# Nanobody variants against a Shewanella DUF3630 protein

The target is a DUF3630 domain-containing protein from Shewanella.

Target sequence: MKLTAIKLDRDTLSLSIQADIDFEQFELFAEPFAKALDCHVVERQWGADRHQWLLEFEGTHLQLHYEFYGDICWLSTDREDEYEVLVYLAELMKPYTN

Starting nanobody, numbered sequentially along the chain: EVQLLESGGGEVQPGGSLRLSCAASGFNGPLEARSWYRQAPGKQREWVSTILNVSTFTYAESVKGRFTISRDNAKNTLYLQMSSLRAEDTAVYYCAAALKRSSYVYDYAYWGQGTLVTVKP

Modelled complex:
């Protein structure tokens, strides 16, 4: 797994992820990604132009998103008090980032 | 009731500028990525731009350098600043948004009614 960049944003409760992602084979990115972060994959959903995986990290639910046309990947949380989980996961991602 | 309302369309001369707005209301949670699409008469709808946040946004090649997407989360409003407009930019412009949670992929976007942009010949 190789990431080009990551960026946290508290205002949107999101962690953006830049990587080389193939929409048709999203699992080739997402499965190693979840494993590297010690996340459990709860649910995998997709449609014509996006993927939406529900992950769990130590009792916290996170959504992993990818949108094909925008070529944008991100993790998000629902609640303000869950943002610190994104901050922690960003630290775990650093070894995989250029 | 979840609603998206586009505004700011109108007629402009080639090379002109317009700023489109998309006000969002009726949401029970924060919005995720926000997008603009457009549809010219007799053509398929095409993607224009997507923004996640202030540091994460992308554009269709045909509008790069001319259009700027932005969002104001305090006002729940999405913007598209269009400059150097051309005749081929004539279209109805739609905004789209999704909620952070519980959306299935097929239920990705809430869509507005559209706002017409006409670039005069």
């Amino acid at each position: 797994m190789k990431l080009t960049a990551i960026k946290l944003d508290r205002d949107t409760l999101s962690l953006s992820i830049q990587a080389d992602i193939d929409f048709e084979q999203f699992e080739l990115f997402a499965e190693p990604f979840a494993k590297a972060l010690d996340c459990h994959v709860v649910e995998r959903q997709w449609g014509a132009d996006r993927h939406q995986w529900l992950l769990e990290f130590e009792g916290t639910h996170l959504q992993l998103h990818y949108e094909f046309y925008g070529d944008i990947c991100w993790l998000s949380t629902d609640r303000e008090d869950e943002y610190e989980v994104l901050v922690y996961l960003a630290e775990l991602m650093k070894p995989y980032t250029n | 009731e979840v609603q998206l309302l586009e505004s700011g369309g109108g007629e402009v001369q080639p090379g002109g500028s317009l700023r489109l707005s998309c006000a969002a209301s009726g949401f029970n949670g924060p919005l995720e990525a926000r997008s603009w699409y457009r549809q010219a008469p007799g053509k398929q709808r095409e993607w224009v731009s997507t923004i996640l946040n202030v540091s994460t946004f992308t554009y269709a090649e045909s509008v790069k350098g001319r259009f700027t997407i932005s969002r104001d989360n305090a006002k729940n409003t999405l913007y598209l600043q269009m400059s150097s407009l051309r005749a081929e930019d004539t279209a109805v412009y739609y905004c789209a948004a999704a909620l952070k949670r519980s959306s299935y992929v097929y239920d990705y976007a809430y869509w507005g009614q559209g706002t017409l942009v006409t670039v005069k010949p």

All structures and binding effects described here are computed, and none has been measured.

## 1. L52R/N53D/V105G

The starting nanobody is our first template. In its CDR2, L52 lies against target W74, while N53 touches target D9 and hydrogen-bonds to S14. In CDR3, V105 rests on target Q45.

Predicted affinity is far lower, and the variant cannot be placed reliably on the target. A charge against the tryptophan, an acid beside D9 or a floppier CDR3 could each be responsible. The template stays as it is.

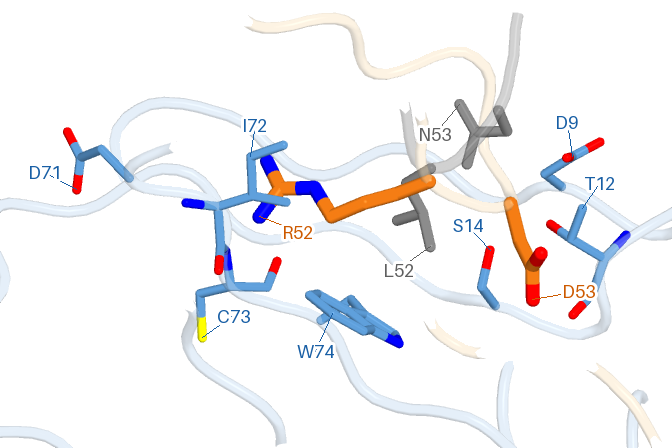
L52R and N53D overlaid on the template's pose near target D9, S14 and W74, with old side chains gray, new ones orange and target residues blue. Each close-up shows one of several predicted models, with close polar atoms joined by dashes; the text goes by what most predictions agree on, which may be fewer bonds.

## 2. Y106E

This mutation puts an acid in place of a CDR3 tyrosine that lies over target G47. The modelled interaction is essentially unchanged, and the tyrosine stays. E106 finds no lasting partner, while binder K100 picks up a contact with target T77. In this template, at least, the ring seems to contribute little.

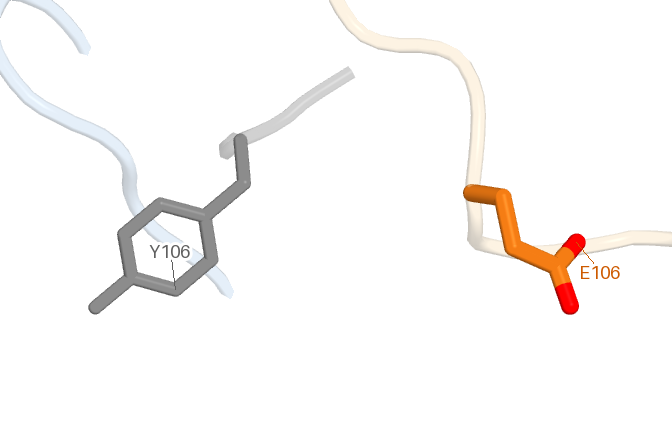
Y106E, with the old binder overlaid on the new pose and no target residue near enough to draw.

## 3. S55Q/T58W/S103T

In CDR2, S55 touches target K7, and T58 sits against target G70 and I72, hydrogen-bonding to the G70 backbone. S103 in CDR3 has no consistent partner.

The combination is predicted to impair binding severely and is dropped. There is no trustworthy pose to inspect, but I suspect T58W, since an indole is unlikely to fit where a small hydroxyl group reaches the target backbone.

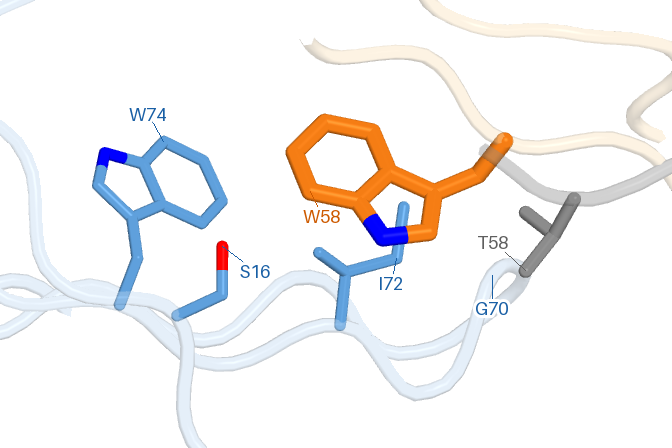
T58W beside target S16, G70, I72 and W74.

## 4. A98H

A98, near the base of CDR3, makes no persistent contact with the target. With histidine there, the modelled interaction gets stronger, and this variant becomes the template.

H98 reaches target R50, and binder E32 now packs against target H65 as well as hydrogen-bonding to it. The ring probably fills space beside the arginine that a methyl group cannot span.

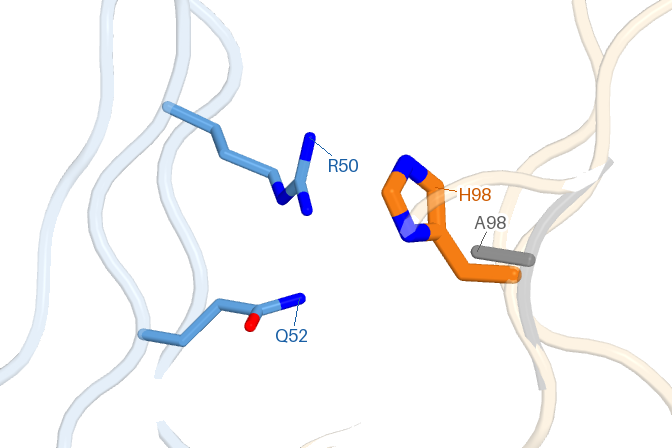
A98H with target R50 and Q52.

## 5. P30S

In the current template, P30 of CDR1 leans on target L13. Predicted affinity is higher with serine, so P30S is carried forward alongside A98H.

S30 itself has no regular partner. Binder Y106 gains contact with target Q52, while binder E32 loses its packing against target H65. These contacts do not explain the gain, though freeing the backbone from proline's constraint may help CDR1 settle.

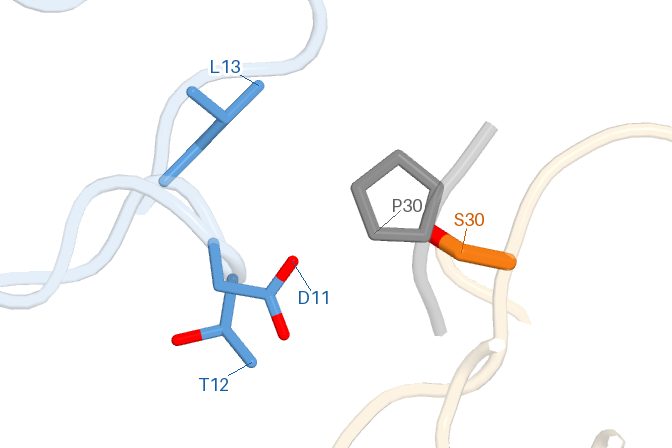
P30S near target D11, T12 and L13.

## 6. S102H

S102 in CDR3 only grazes target Q63 and D78. Histidine leaves predicted affinity about where it was and is not kept.

H102 does not engage the target. Elsewhere, binder E32 and L52 gain packing on target H65 and S14 respectively, and binder Y106 lets go of target Q52. Extra bulk alone apparently offers nothing at this position.

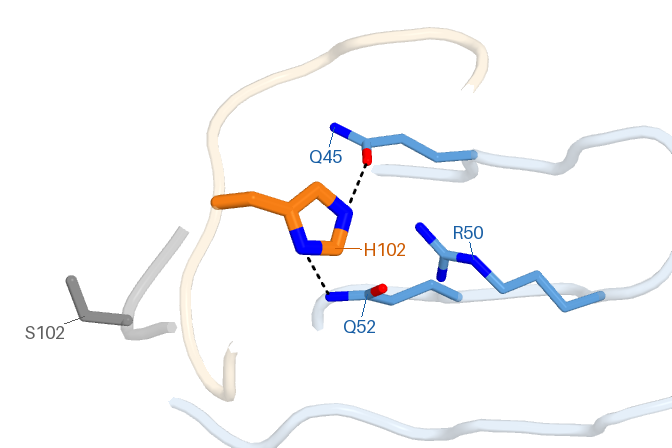
S102H, with the old binder overlaid on the new pose, near target Q45, R50 and Q52.

## 7. S35H/R101Q/S102R

S35 in CDR1 has no stable target contact, and R101 and S102 in CDR3 merely brush target Q63 and D78. Together the mutations are predicted to improve binding, and all three enter the template.

H35 meets target E67, Q101 remains peripheral, and R102 lies on target H61 with a backbone hydrogen bond to D78. Binder K100 also gains packing on D78, and framework R71 forms a salt bridge with target D11. The contacts suggest H35 and R102 as contributors, but this variant cannot separate them.

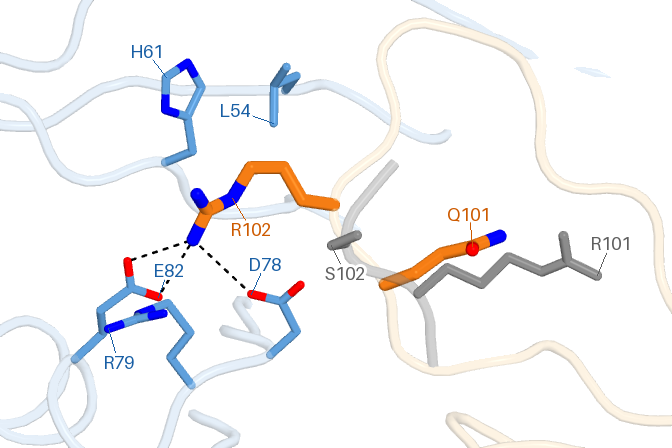
S102R and R101Q among target L54, H61, D78, R79 and E82.

## 8. E32F/T56I/H98R

E32 in CDR1 hydrogen-bonds to target H65, W74 and S76. T56 in CDR2 bonds to target S16 and touches I72, and binder H98 rests against target R50.

The modelled interaction gets much weaker, with no dependable pose, and the template is retained. Phenylalanine and isoleucine cannot supply the old side-chain hydrogen bonds, and R98 would face another arginine. Any of these could account for the loss.

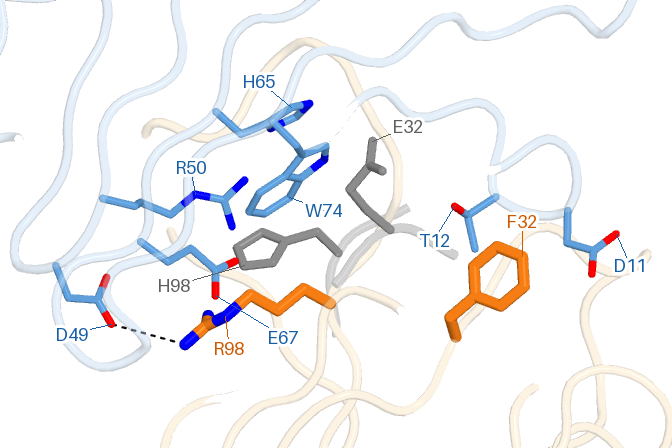
H98R and E32F with target R50, H65, E67 and W74.

## 9. K100E

K100 in CDR3 hydrogen-bonds to the backbone of target T12 and T77 and lies along T77 and D78. Reversing its charge lowers predicted affinity sharply, so the lysine stays.

E100 sits close to the like-charged D78, and binder E32 loses its hold on target W74. Glutamate cannot donate to backbone carbonyls as lysine does, so lost bonds and repulsion probably add up.

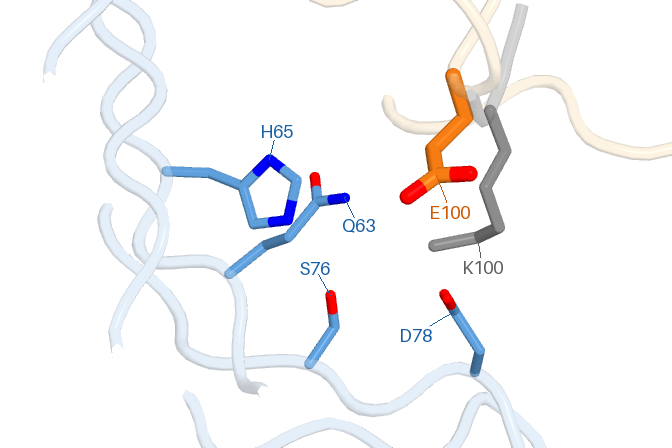
K100E, with the old binder overlaid on the new pose, near target Q63, H65, S76 and D78.

## 10. L52R

This mutation from variant 1 now comes alone, replacing the CDR2 leucine that lies on target W74. It is predicted to impair binding greatly and is set aside.

No convincing complex emerges. The likely difficulty is fitting a long, charged side chain where a compact hydrophobic one covers the indole. L52R could therefore have been enough to cause the loss in variant 1.

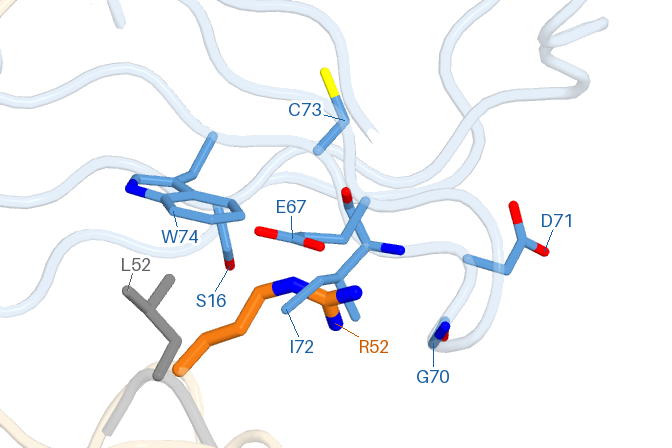
L52R overlaid on the template's pose near target S16, E67, I72 and W74.

## 11. R102E

Binder R102 rests on target H61 and makes a backbone hydrogen bond to D78. With glutamate the modelled interaction gets weaker, and the template keeps its arginine.

E102 only skims target Q63 and D78, and binder Y104 loses its hydrogen bond to H61. With target D78 and E82 nearby, this patch plausibly suits a positive side chain better than a negative one.

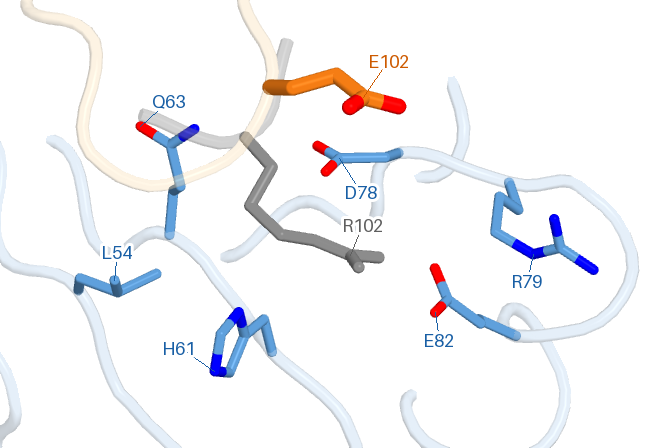
R102E near target H61, Q63, D78 and E82.

## 12. R102N/S103W/D107T

All three positions are in CDR3. R102 engages target H61 and D78, and S103 lightly touches target Q52, L54 and Q63. D107 lies against Q52 and makes backbone hydrogen bonds to target R50 and Q52.

Predicted affinity is lower, and the variant is not adopted. W103 does reach L54 and H61, but N102 and T107 keep only glancing contacts. The new hydrophobic packing seems not to repay what its neighbours give up.

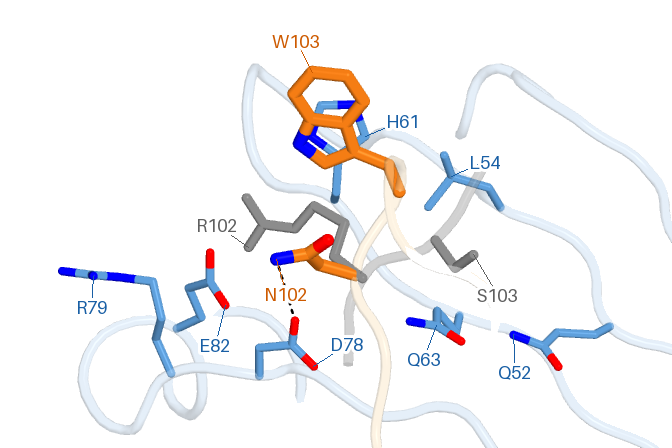
R102N and S103W with target Q52, L54, H61, Q63 and D78.

## 13. H35S/S55G/Y106R

Binder H35 touches target E67, and binder S55 touches target K7. In CDR3, Y106 by now spreads across target Q45, W46, G47 and R50.

The modelled interaction becomes far weaker, leaving no reliable pose, and the template stands. R106 might be repelled by R50, which would fit the earlier tolerance of glutamate here, but the other two mutations may share the cost.

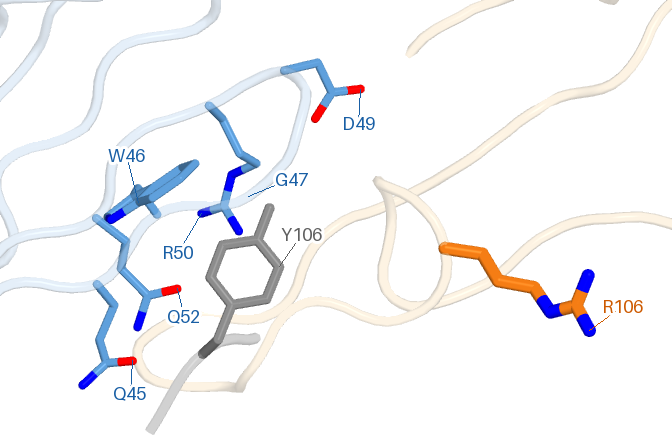
Y106R overlaid on the template's pose beside target Q45, W46, G47 and R50.

## 14. K100N

Here a neutral amide replaces the CDR3 lysine that bonds to the backbone of target T12 and T77. Predicted affinity falls steeply, and the mutation is rejected.

N100 hardly reaches target S76, T77 and D78, and the salt bridge from binder R71 to target D11 disappears. Repulsion was thus probably only part of the problem with K100E, as the site appears to need lysine's length and positive tip.

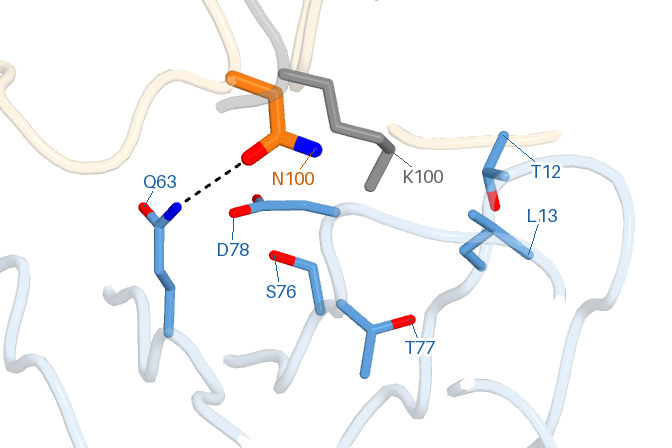
K100N with target T12, S76, T77 and D78.

## 15. E32Y/H98A/Y104P

Binder E32 bonds to target H65, W74 and S76, and binder H98 contacts target R50. Y104 in CDR3 covers target V42, E43 and L54 and hydrogen-bonds to H61.

This set is predicted to impair binding heavily and is discarded. Neither Y32 nor P104 holds a target contact, and A98 only grazes R50 and E67. Binder R102 leaves target H61 and D78 for a salt bridge with E43, suggesting that CDR3 rearranges. The loss cannot be assigned to one mutation.

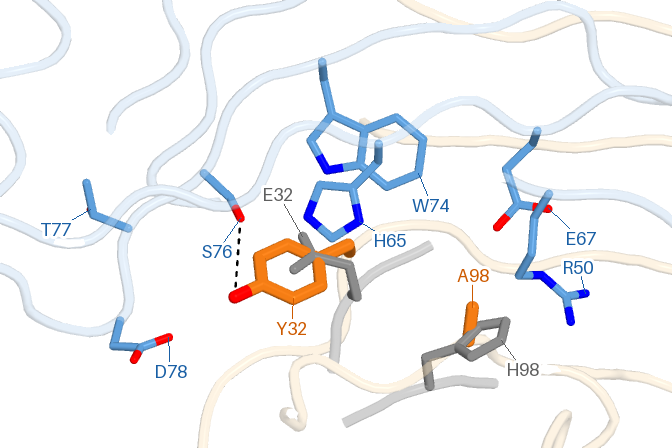
E32Y and H98A near target R50, H65, E67, W74 and S76.

## 16. H35S/S103P/Y106G

Binder H35 sits on target E67. In CDR3, S103 is at the fringe of the interface, and Y106 covers target Q45 through G47 and R50. The modelled interaction weakens, so the template is unchanged.

S35 and G106 retain only faint contacts, P103 has no steady one, and binder R102 comes off target H61 and D78. Lost packing and an altered loop backbone are both plausible causes. The penalty is milder than in variant 13, so H35S alone is unlikely to explain that result.

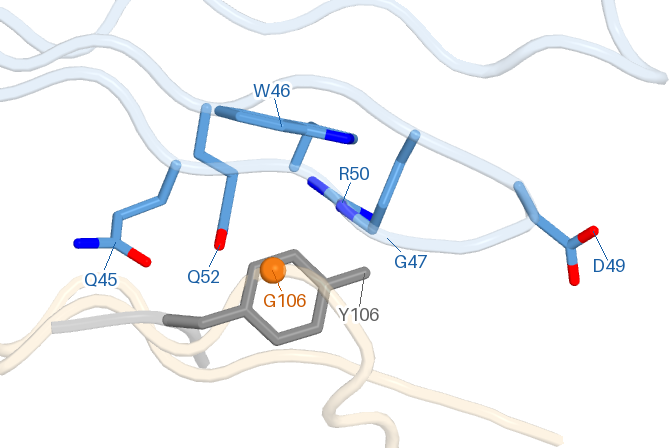
Y106G beside target Q45, W46, G47, R50 and Q52.

## 17. E32Y

This variant isolates the CDR1 mutation of variant 15, removing the carboxylate that bonds to target H65, W74 and S76. Predicted affinity is much lower, and glutamate is retained.

Y32 packs against the same residues but hydrogen-bonds only to S76, and binder K100 loses its bond to the backbone of target T12. Aromatic packing seems a poor substitute for a compact acceptor that serves several donors at once.

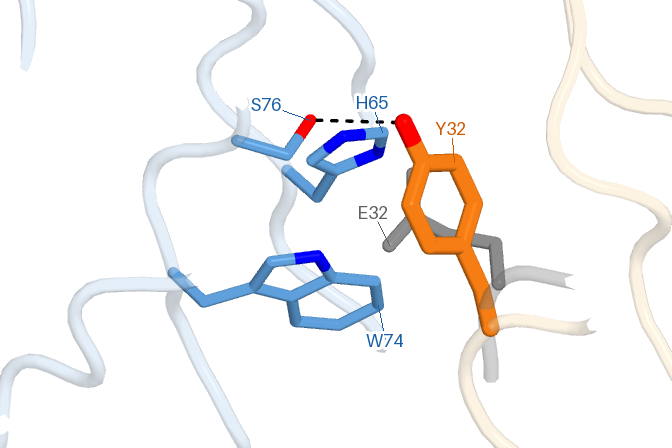
E32Y with target H65, W74 and S76.

## 18. S103M

S103 in CDR3 makes only passing contact with target Q52, L54 and Q63. Methionine is predicted to impair binding and is not carried forward.

M103 settles on target L54 and H61, while binder R102 loses both H61 and its backbone bond to target D78. A large residue at 103 may compete with its neighbour for the same surface, so that an added contact displaces a more useful one.

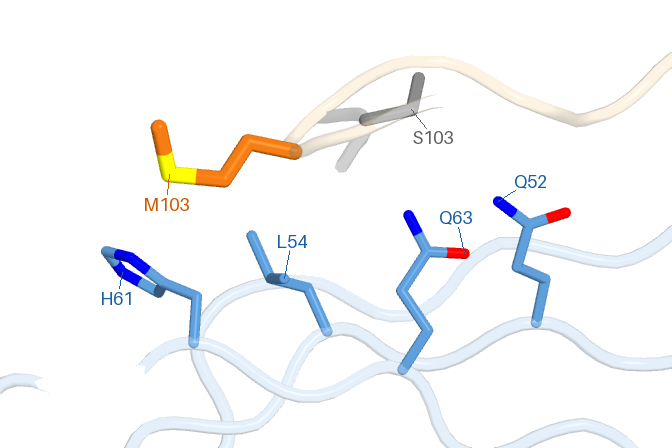
S103M among target Q52, L54, H61 and Q63.

## 19. H98A

Binder H98, which lies against target R50, returns to the starting alanine. The modelled interaction gets far weaker, and histidine stays.

A98 scarcely reaches R50, and binder E32 loses its packing on target H65. This mirrors variant 4 and supports the idea that the ring both contacts the target and steadies the surrounding interface.

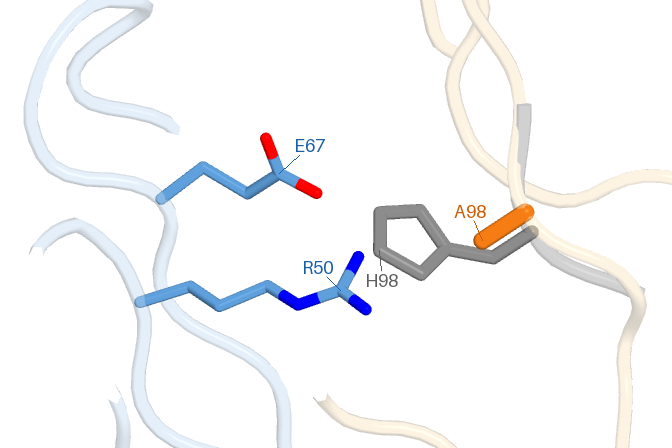
H98A with target R50 and E67.

## The resulting design

The best design is variant 7, which carries P30S/S35H/A98H/R101Q/S102R relative to the start. Its predicted affinity is far higher than that of the starting nanobody, and its interface is modelled with confidence.

Sequence: EVQLLESGGGEVQPGGSLRLSCAASGFNGSLEARHWYRQAPGKQREWVSTILNVSTFTYAESVKGRFTISRDNAKNTLYLQMSSLRAEDTAVYYCAAHLKQRSYVYDYAYWGQGTLVTVKP

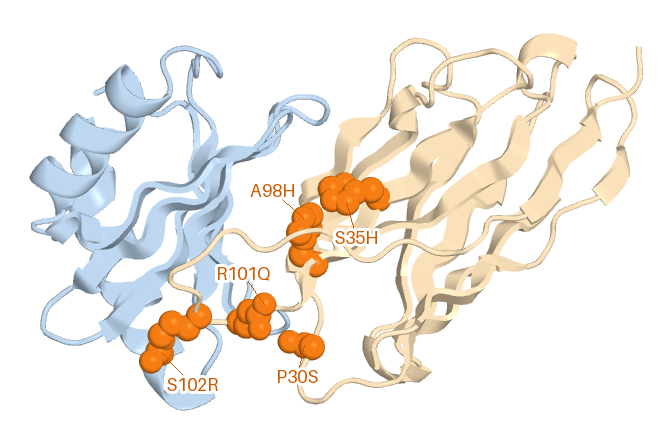
The whole final complex, with the target pale blue, the binder pale orange and the side chains that differ from the start as orange spheres.

## What this target wants from a binder

The predictions favor a binder that matches the target's largely polar strands with well-placed hydrogen bonds and covers target W74. Single mutations make the clearest case for four binder positions. Position 32 wants a carboxylate for target H65, W74 and S76, and position 52 a hydrophobic side chain such as leucine on W74. Position 98 wants a histidine against target R50, and position 100 a lysine that reaches the backbone of target T12 and T77.

Arginine is also favored at binder position 102, by target H61 and D78, and serine is preferred to proline at 30. Binder H35, the small polar CDR2 residues, Y104 and D107 all make modelled contacts, but they change only in combinations, so their individual worth is uncertain.

The predictions argue against an aromatic at binder position 32, arginine at 52, alanine at 98, a short amide at 100, and acids at 100 or 102 near target D78. They also favor keeping 103 small, because extra packing there appears to come at the expense of neighbouring CDR3 contacts.